Student: How does a binder grip a surface where greasy side chains lie among charged ones? The target is a response regulator receiver protein from Salisediminibacterium, and the binder is a helical miniprotein of 89 residues.

Target sequence: MTKRILVADDEQVLQMLIEDTLSDEGYDVTVVENGKRAKDMILDDSHRFDLVIVDYMMPELTGMEVIIAVKQTLSSPPPFLMLTARSLDSDASAYLDEGADGFMSKPFKPSDLVEKVADLL

Starting binder sequence: MSESEKRERNREDYERLKRFLRALEELVRRSKMPPPWLPWFEEAVDELLKKIRKAEEGEDDEDIDELWKLLWILIEALEKFKEAQRAAQ

Predicted structure:
Amino acid sequence: MTKRILVADDEQVLQMLIEDTLSDEGYDVTVVENGKRAKDMILDDSHRFDLVIVDYMMPELTGMEVIIAVKQTLSSPPPFLMLTARSLDSDASAYLDEGADGFMSKPFKPSDLVEKVADLL
Amino acid sequence: MSESEKRERNREDYERLKRFLRALEELVRRSKMPPPWLPWFEEAVDELLKKIRKAEEGEDDEDIDELWKLLWILIEALEKFKEAQRAAQ
């Protein structure tokens, strides 16, 4: 079974990098450009995605707002990987406390992304 | 991770970097109206590709992490140029 990943990020070039990296690993990748689209996609087909990657800052809804809304609505939400521009040292526990299942700071290497995704699936 | 596995992972990252940079150039070149910043972008890509090749050959101390930081700077600059073009008054 091919794993399905939703990627929510409003930066087109970063979308390309993530999609190229994960598709090269054999994942089925869907990309949306804002938090509202991400929330709607997840809630409409709750068992469709095996992992959701959300950027912290997005138009419409932030990454945390998407996580909160989905986890309040679904009894079995997909795991969430948060992308952040903040330093790993300062904010890791805050993201996990707020419902993210993992986090990765920018800039990141594709190989580190692949490893983190595999860990969360 | 063993040193051997780390070196193979770095080799994979160098290939991804080069492939992605070439894809970015093609994306920009295929735009209907070439942007005025295109020559700067092409030069920046060429310089990054040179750094990647030197790192692959062991001729430079450049860390793979530093190369990815340079790519991220390029990505952010490109996104800002594209936003400025769309918002042009």

Tutor: It has to cover the nonpolar atoms without leaving charges buried and unpaired. All the structures and outcomes here are computed, and none comes from an experiment. The target offers V13, L14, M16 and L17 on a helix, with acidic D20, D24 and E25 farther along. Beside them runs the stretch from K106 to E115. The binder faces this surface with helices 1 and 3.

Student: What does W68Y do in binder helix 3?

Tutor: It is predicted to be neutral. Tryptophan lies against the target's L17, K109 and P110, and the smaller tyrosine keeps K109 and P110. Reaching L17 from here seems dispensable. The starting design remains the current lead.

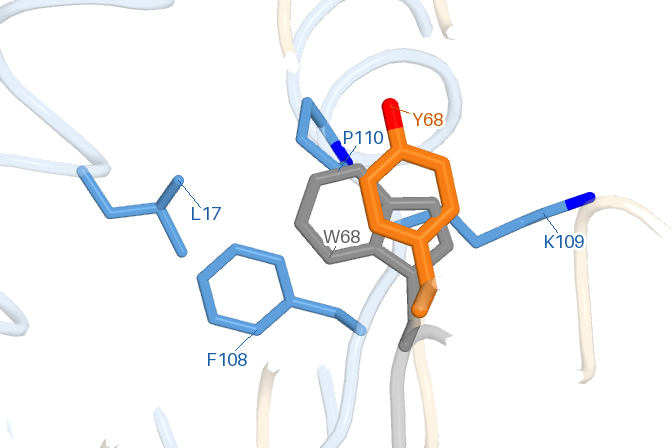
W68Y is shown near target L17, K109 and P110, with the old side chain gray, the new one orange and target residues blue. Only one of the repeated predictions is pictured each time, with dashes for its possible hydrogen bonds; a bond that most other predictions lack is treated as absent in the text.

Student: And F20W/W72E, with a mutation in each of those helices?

Tutor: Predicted binding is weaker, and the mutant has no reliable placement. In the current lead, F20 covers target V13, M16 and L17, while W72 rests against L14, K106, P107 and F108. A carboxylate probably suits that largely nonpolar pocket badly, though the pair leaves the blame unassigned.

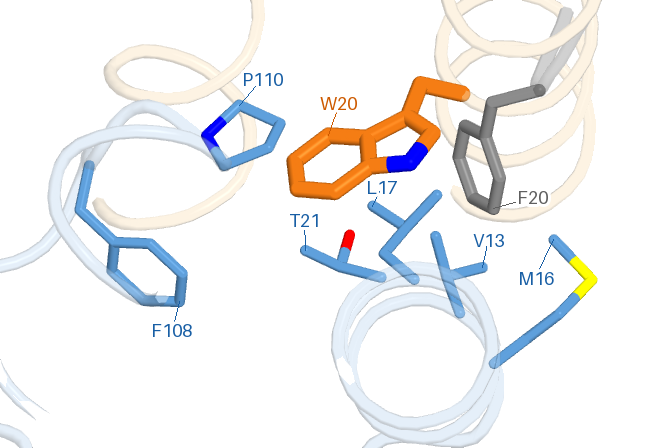
F20W is shown with target V13, M16, L17 and T21.

Student: How about I64W/W72Y in helix 3?

Tutor: This pair is predicted to be tolerated, without displacing the current lead. Y72 retains target L14 and P107 but loses K106 and F108, including tryptophan's hydrogen bond to the F108 backbone. W64 reaches K109, where isoleucine had no steady partner. Gains and losses may cancel.

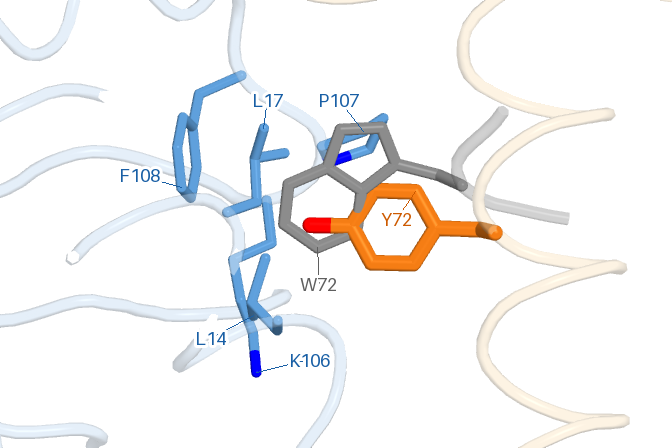
W72Y is shown among target L14, K106, P107 and F108.

Student: What about R16K in helix 1?

Tutor: Predicted binding is essentially unchanged, so arginine stays. It forms salt bridges with target D24 and E25, whereas lysine pairs only with D24. Keeping a positive charge near these acids may matter more than its exact shape.

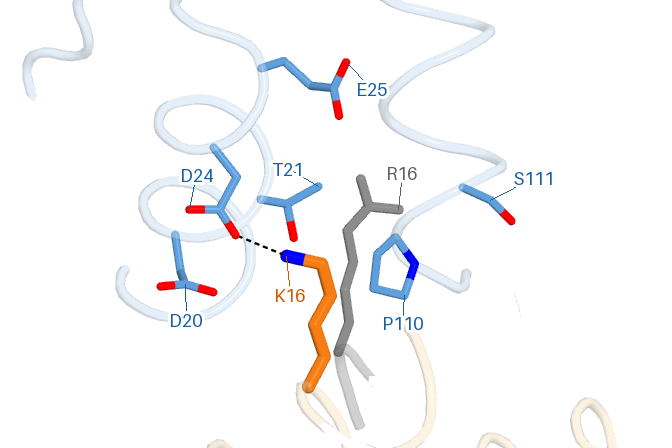
R16K is shown beside target D24 and E25.

Student: What happens with E79N in helix 3?

Tutor: The mutation is predicted to be neutral and is not kept. Glutamate touches target E11 and V13 and hydrogen-bonds to the backbone of Q12 and V13. The shorter asparagine only grazes E11. The contacts don't explain why that loss costs so little.

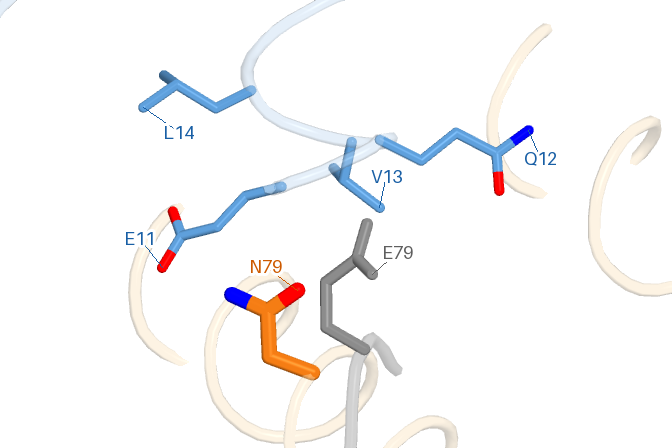
E79N is shown near target E11, Q12 and V13.

Student: And R16Y/F20G, both in helix 1?

Tutor: Together they are predicted to be deleterious, with no dependable bound arrangement. Tyrosine cannot replace the salt bridges to target D24 and E25. Glycine leaves no side chain to cover V13, M16 and L17, and it tends to destabilize helices. Either could be responsible.

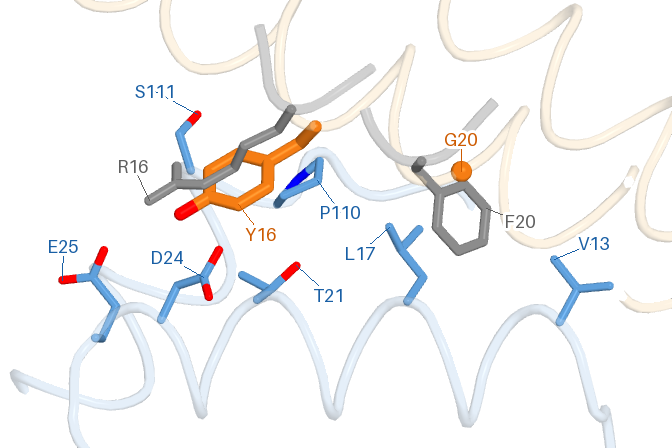
R16Y/F20G is shown with target V13, L17, D24 and E25.

Student: What does W72F do?

Tutor: Predicted binding is stronger, and this mutant becomes the current lead. Phenylalanine gives up the hydrogen bond to target F108, yet still packs against L14, K106, P107 and F108 and adds L17. Binder K69 also meets P107. I infer that a compact, nonpolar ring fits this pocket well enough to outweigh the lost bond.

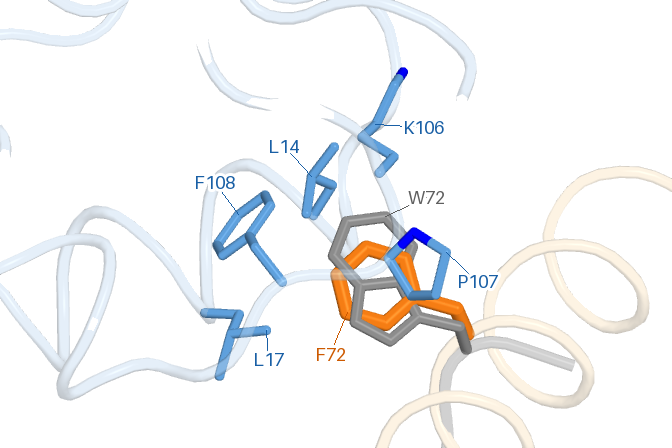
W72F is shown among target L14, L17, K106, P107 and F108.

Student: On that background, what about R9K/D65A?

Tutor: The pair is predicted to be tolerated, and the current lead stands. In helix 1, R9 hydrogen-bonds to target S111 and pairs with D112 and E115, while lysine keeps only E115. In helix 3, alanine replaces a salt bridge to K109 with a glancing touch. Such links may contribute little because water competes for them.

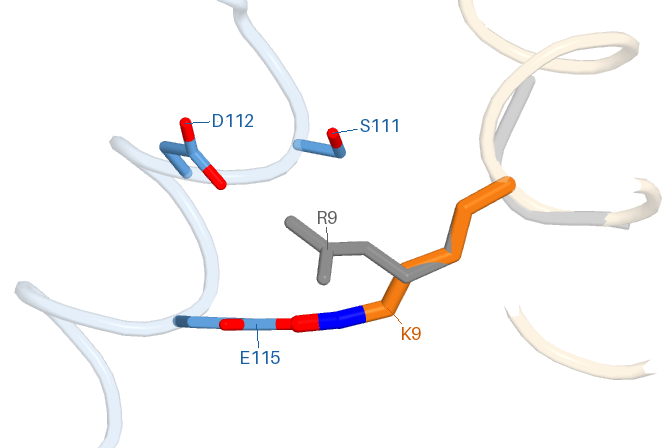
R9K is shown near target S111, D112 and E115.

Student: How does L24F/F72L fare?

Tutor: Predicted binding is much weaker, and no convincing complex emerges. Binder L24, in helix 1, normally touches target V13, where a ring might be crowded. Leucine at 72 is still greasy but lacks the broad, flat face that lay between L14 and P107. This mutant cannot separate those effects.

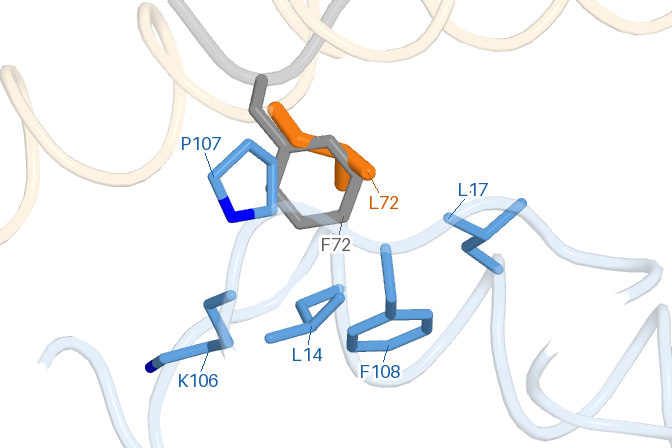
F72L is shown with target L14, L17, P107 and F108.

Student: And F20W/R86A?

Tutor: That combination is predicted to be neutral, so it is not carried forward. W20 keeps target L17, trades V13 and M16 for P110, and hydrogen-bonds to T21, which phenylalanine's ring cannot do. It looks like an even exchange. Position 86, in helix 3, has no steady partner as either residue.

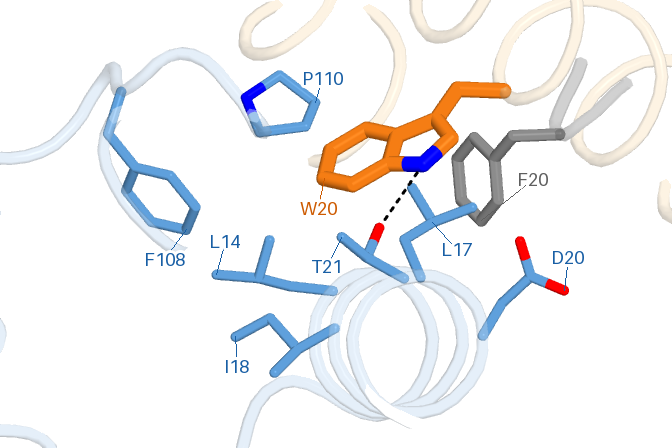
F20W is shown near target L17, T21 and P110.

Student: What about R19Y/E79L?

Tutor: It is predicted to be severely damaging, leaving the binding geometry uncertain. Helix 1 gives up the charge that pairs R19 with target D20 and D24. Leucine at 79 cannot accept hydrogen bonds from the Q12 and V13 backbone. Since asparagine was tolerated without those bonds, their loss alone is an unlikely explanation.

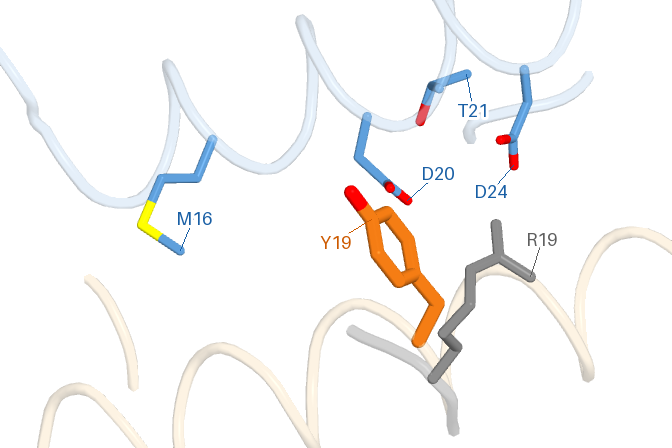
R19Y, laid onto the earlier design's pose, is shown near target D20 and D24.

Student: What is the result for D65M/F72L?

Tutor: Predicted binding is far weaker, with no trustworthy pose. Methionine removes the salt bridge to target K109, but the mutant containing D65A managed without it. Suspicion falls on losing the ring at 72, shared by both F72L mutants, although that mutation never appears alone.

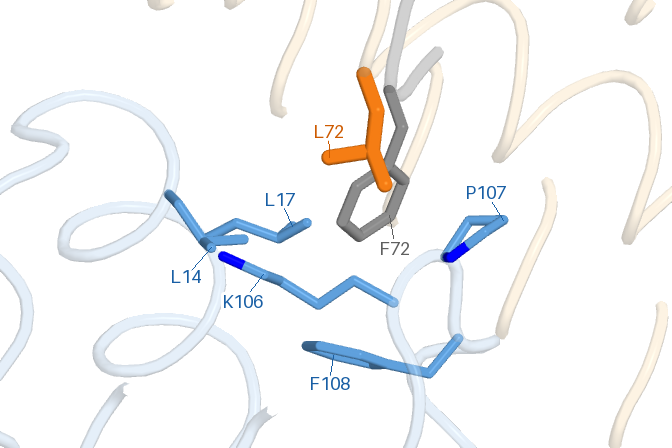
F72L is shown among target L14, K106, P107 and F108.

Student: What does R16K do with F72 in place?

Tutor: Again it is predicted to be neutral, and it is not adopted. Here arginine pairs with target E25 and touches P110, while lysine pairs with D24. The binder shifts, losing its R9 link to E115 and its D13 hydrogen bonds to S111, but its K82 gains a salt bridge to E11. The polar contacts seem able to rearrange at little cost.

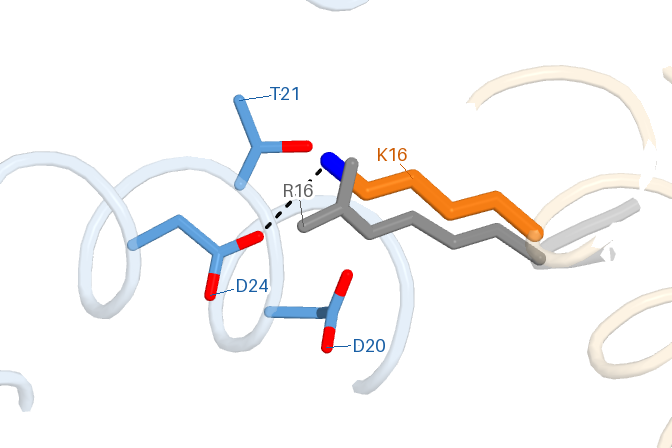
R16K is shown near target D20, T21 and D24, with the old binder laid onto the new pose.

Student: And A23M/W68F?

Tutor: This pair is predicted to be beneficial and joins F72 in the current lead. In helix 1, alanine had no steady contact, and the longer methionine brushes target M16 and D20. F68 rests on K109 and P110 just as tryptophan did, and binder D13 now packs against S111. The fit may be snugger, but these small changes don't reveal which mutation helps.

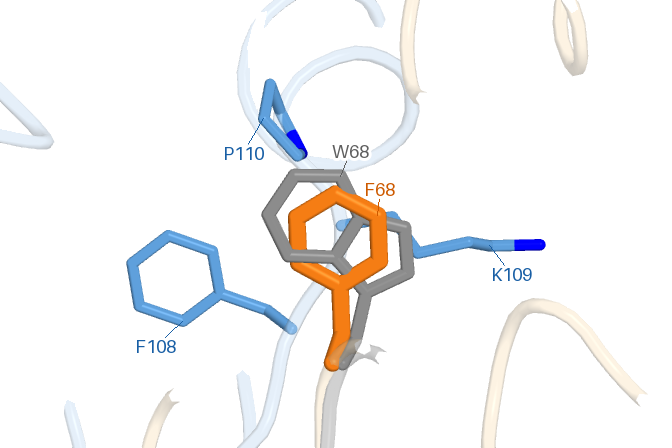
W68F is shown beside target F108, K109 and P110.

Student: How about R16E/E79K?

Tutor: These charge reversals are predicted to be strongly deleterious, and the binder finds no credible position. E16 would face target D24 and E25 with a like charge. K79 would bring a positive charge to the backbone NH groups at the start of the target helix, where glutamate accepted hydrogen bonds. Both are plausible causes.

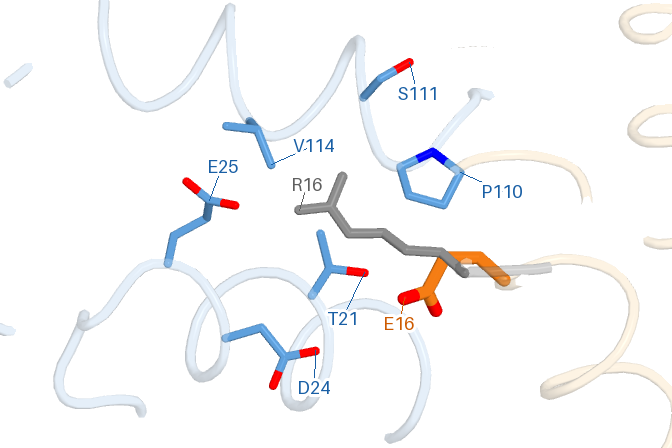
R16E is shown near target T21, D24, E25 and P110.

Student: What does L24F do by itself?

Tutor: Predicted binding is weaker, so leucine stays. The ring still touches target V13, but binder E79 loses its packing against that valine. Extra bulk may disturb how the helices sit around it. The drop is smaller than for L24F/F72L, which fits a further cost from F72L, though the backgrounds differ.

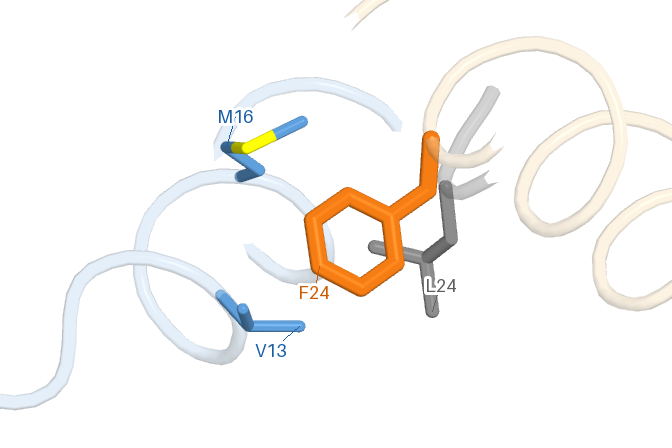
L24F is shown beside target V13 and M16.

Student: And E15V/F20W in helix 1?

Tutor: The pair is predicted to be highly advantageous and becomes the current lead. W20 again exchanges target V13 and M16 for P110 and a hydrogen bond to T21, while keeping L17. Binder M23 now reaches L17, L24 moves from V13 to L17, and D13 meets K109, although R19 loses its bridge to D24.

Position 15 has no steady target contact before or after. Because F20W/R86A was neutral, tryptophan alone cannot take the credit. It may work better alongside M23 and F68, or V15 may act indirectly.

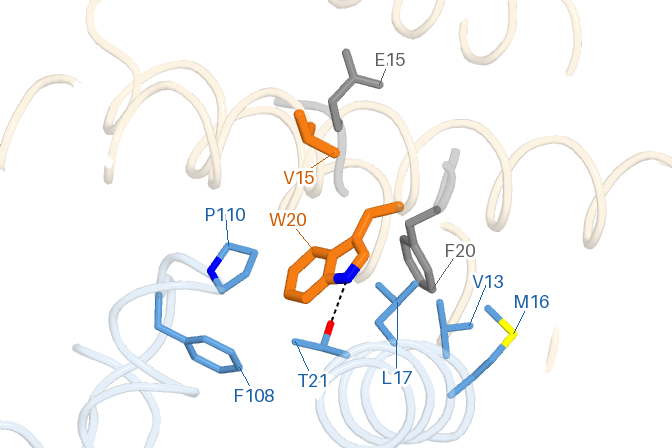
E15V/F20W is shown with target V13, M16, L17, T21 and P110.

Student: Which design comes out best overall?

Tutor: That one, which carries E15V/F20W/A23M/W68F/W72F. Its predicted binding is much stronger than the starting design's, and its interface is modelled with confidence.

Final binder sequence: MSESEKRERNREDYVRLKRWLRMLEELVRRSKMPPPWLPWFEEAVDELLKKIRKAEEGEDDEDIDELFKLLFILIEALEKFKEAQRAAQ

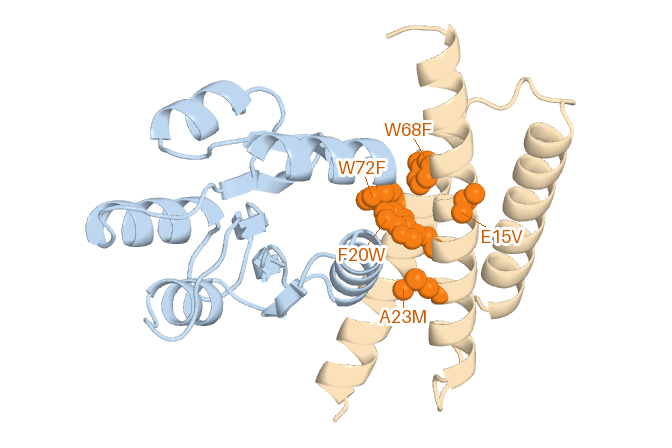
The final complex is shown with the target pale blue, the binder pale orange and side chains that differ from the start as orange spheres.

Student: So what does this target want from a binder?

Tutor: The predictions favor a closely fitted nonpolar core. Binder position 72 wants an aromatic ring against target L14 and K106 to F108, with phenylalanine the best tested. Position 68 accepts several aromatics over K109 and P110. Tryptophan at 20 spans L17 and P110 and bonds to T21, in a design that also has V15 and M23. Aliphatic side chains at 23, 24, 27 and 75 cover the target's patch from V13 to L17.

Around that core, the favored designs keep positive residues at 9, 16 and 19 facing target acids, D13 bonding to S111, and a polar residue at 79. Lysine can serve at 9 or 16, and the salt bridge from 65 appears optional.

The predictions argue against phenylalanine at 24. On the less certain evidence of paired mutations, they also disfavor leucine or glutamate at 72, glycine at 20, removing the positive charge at 16 or 19, and leucine or lysine at 79.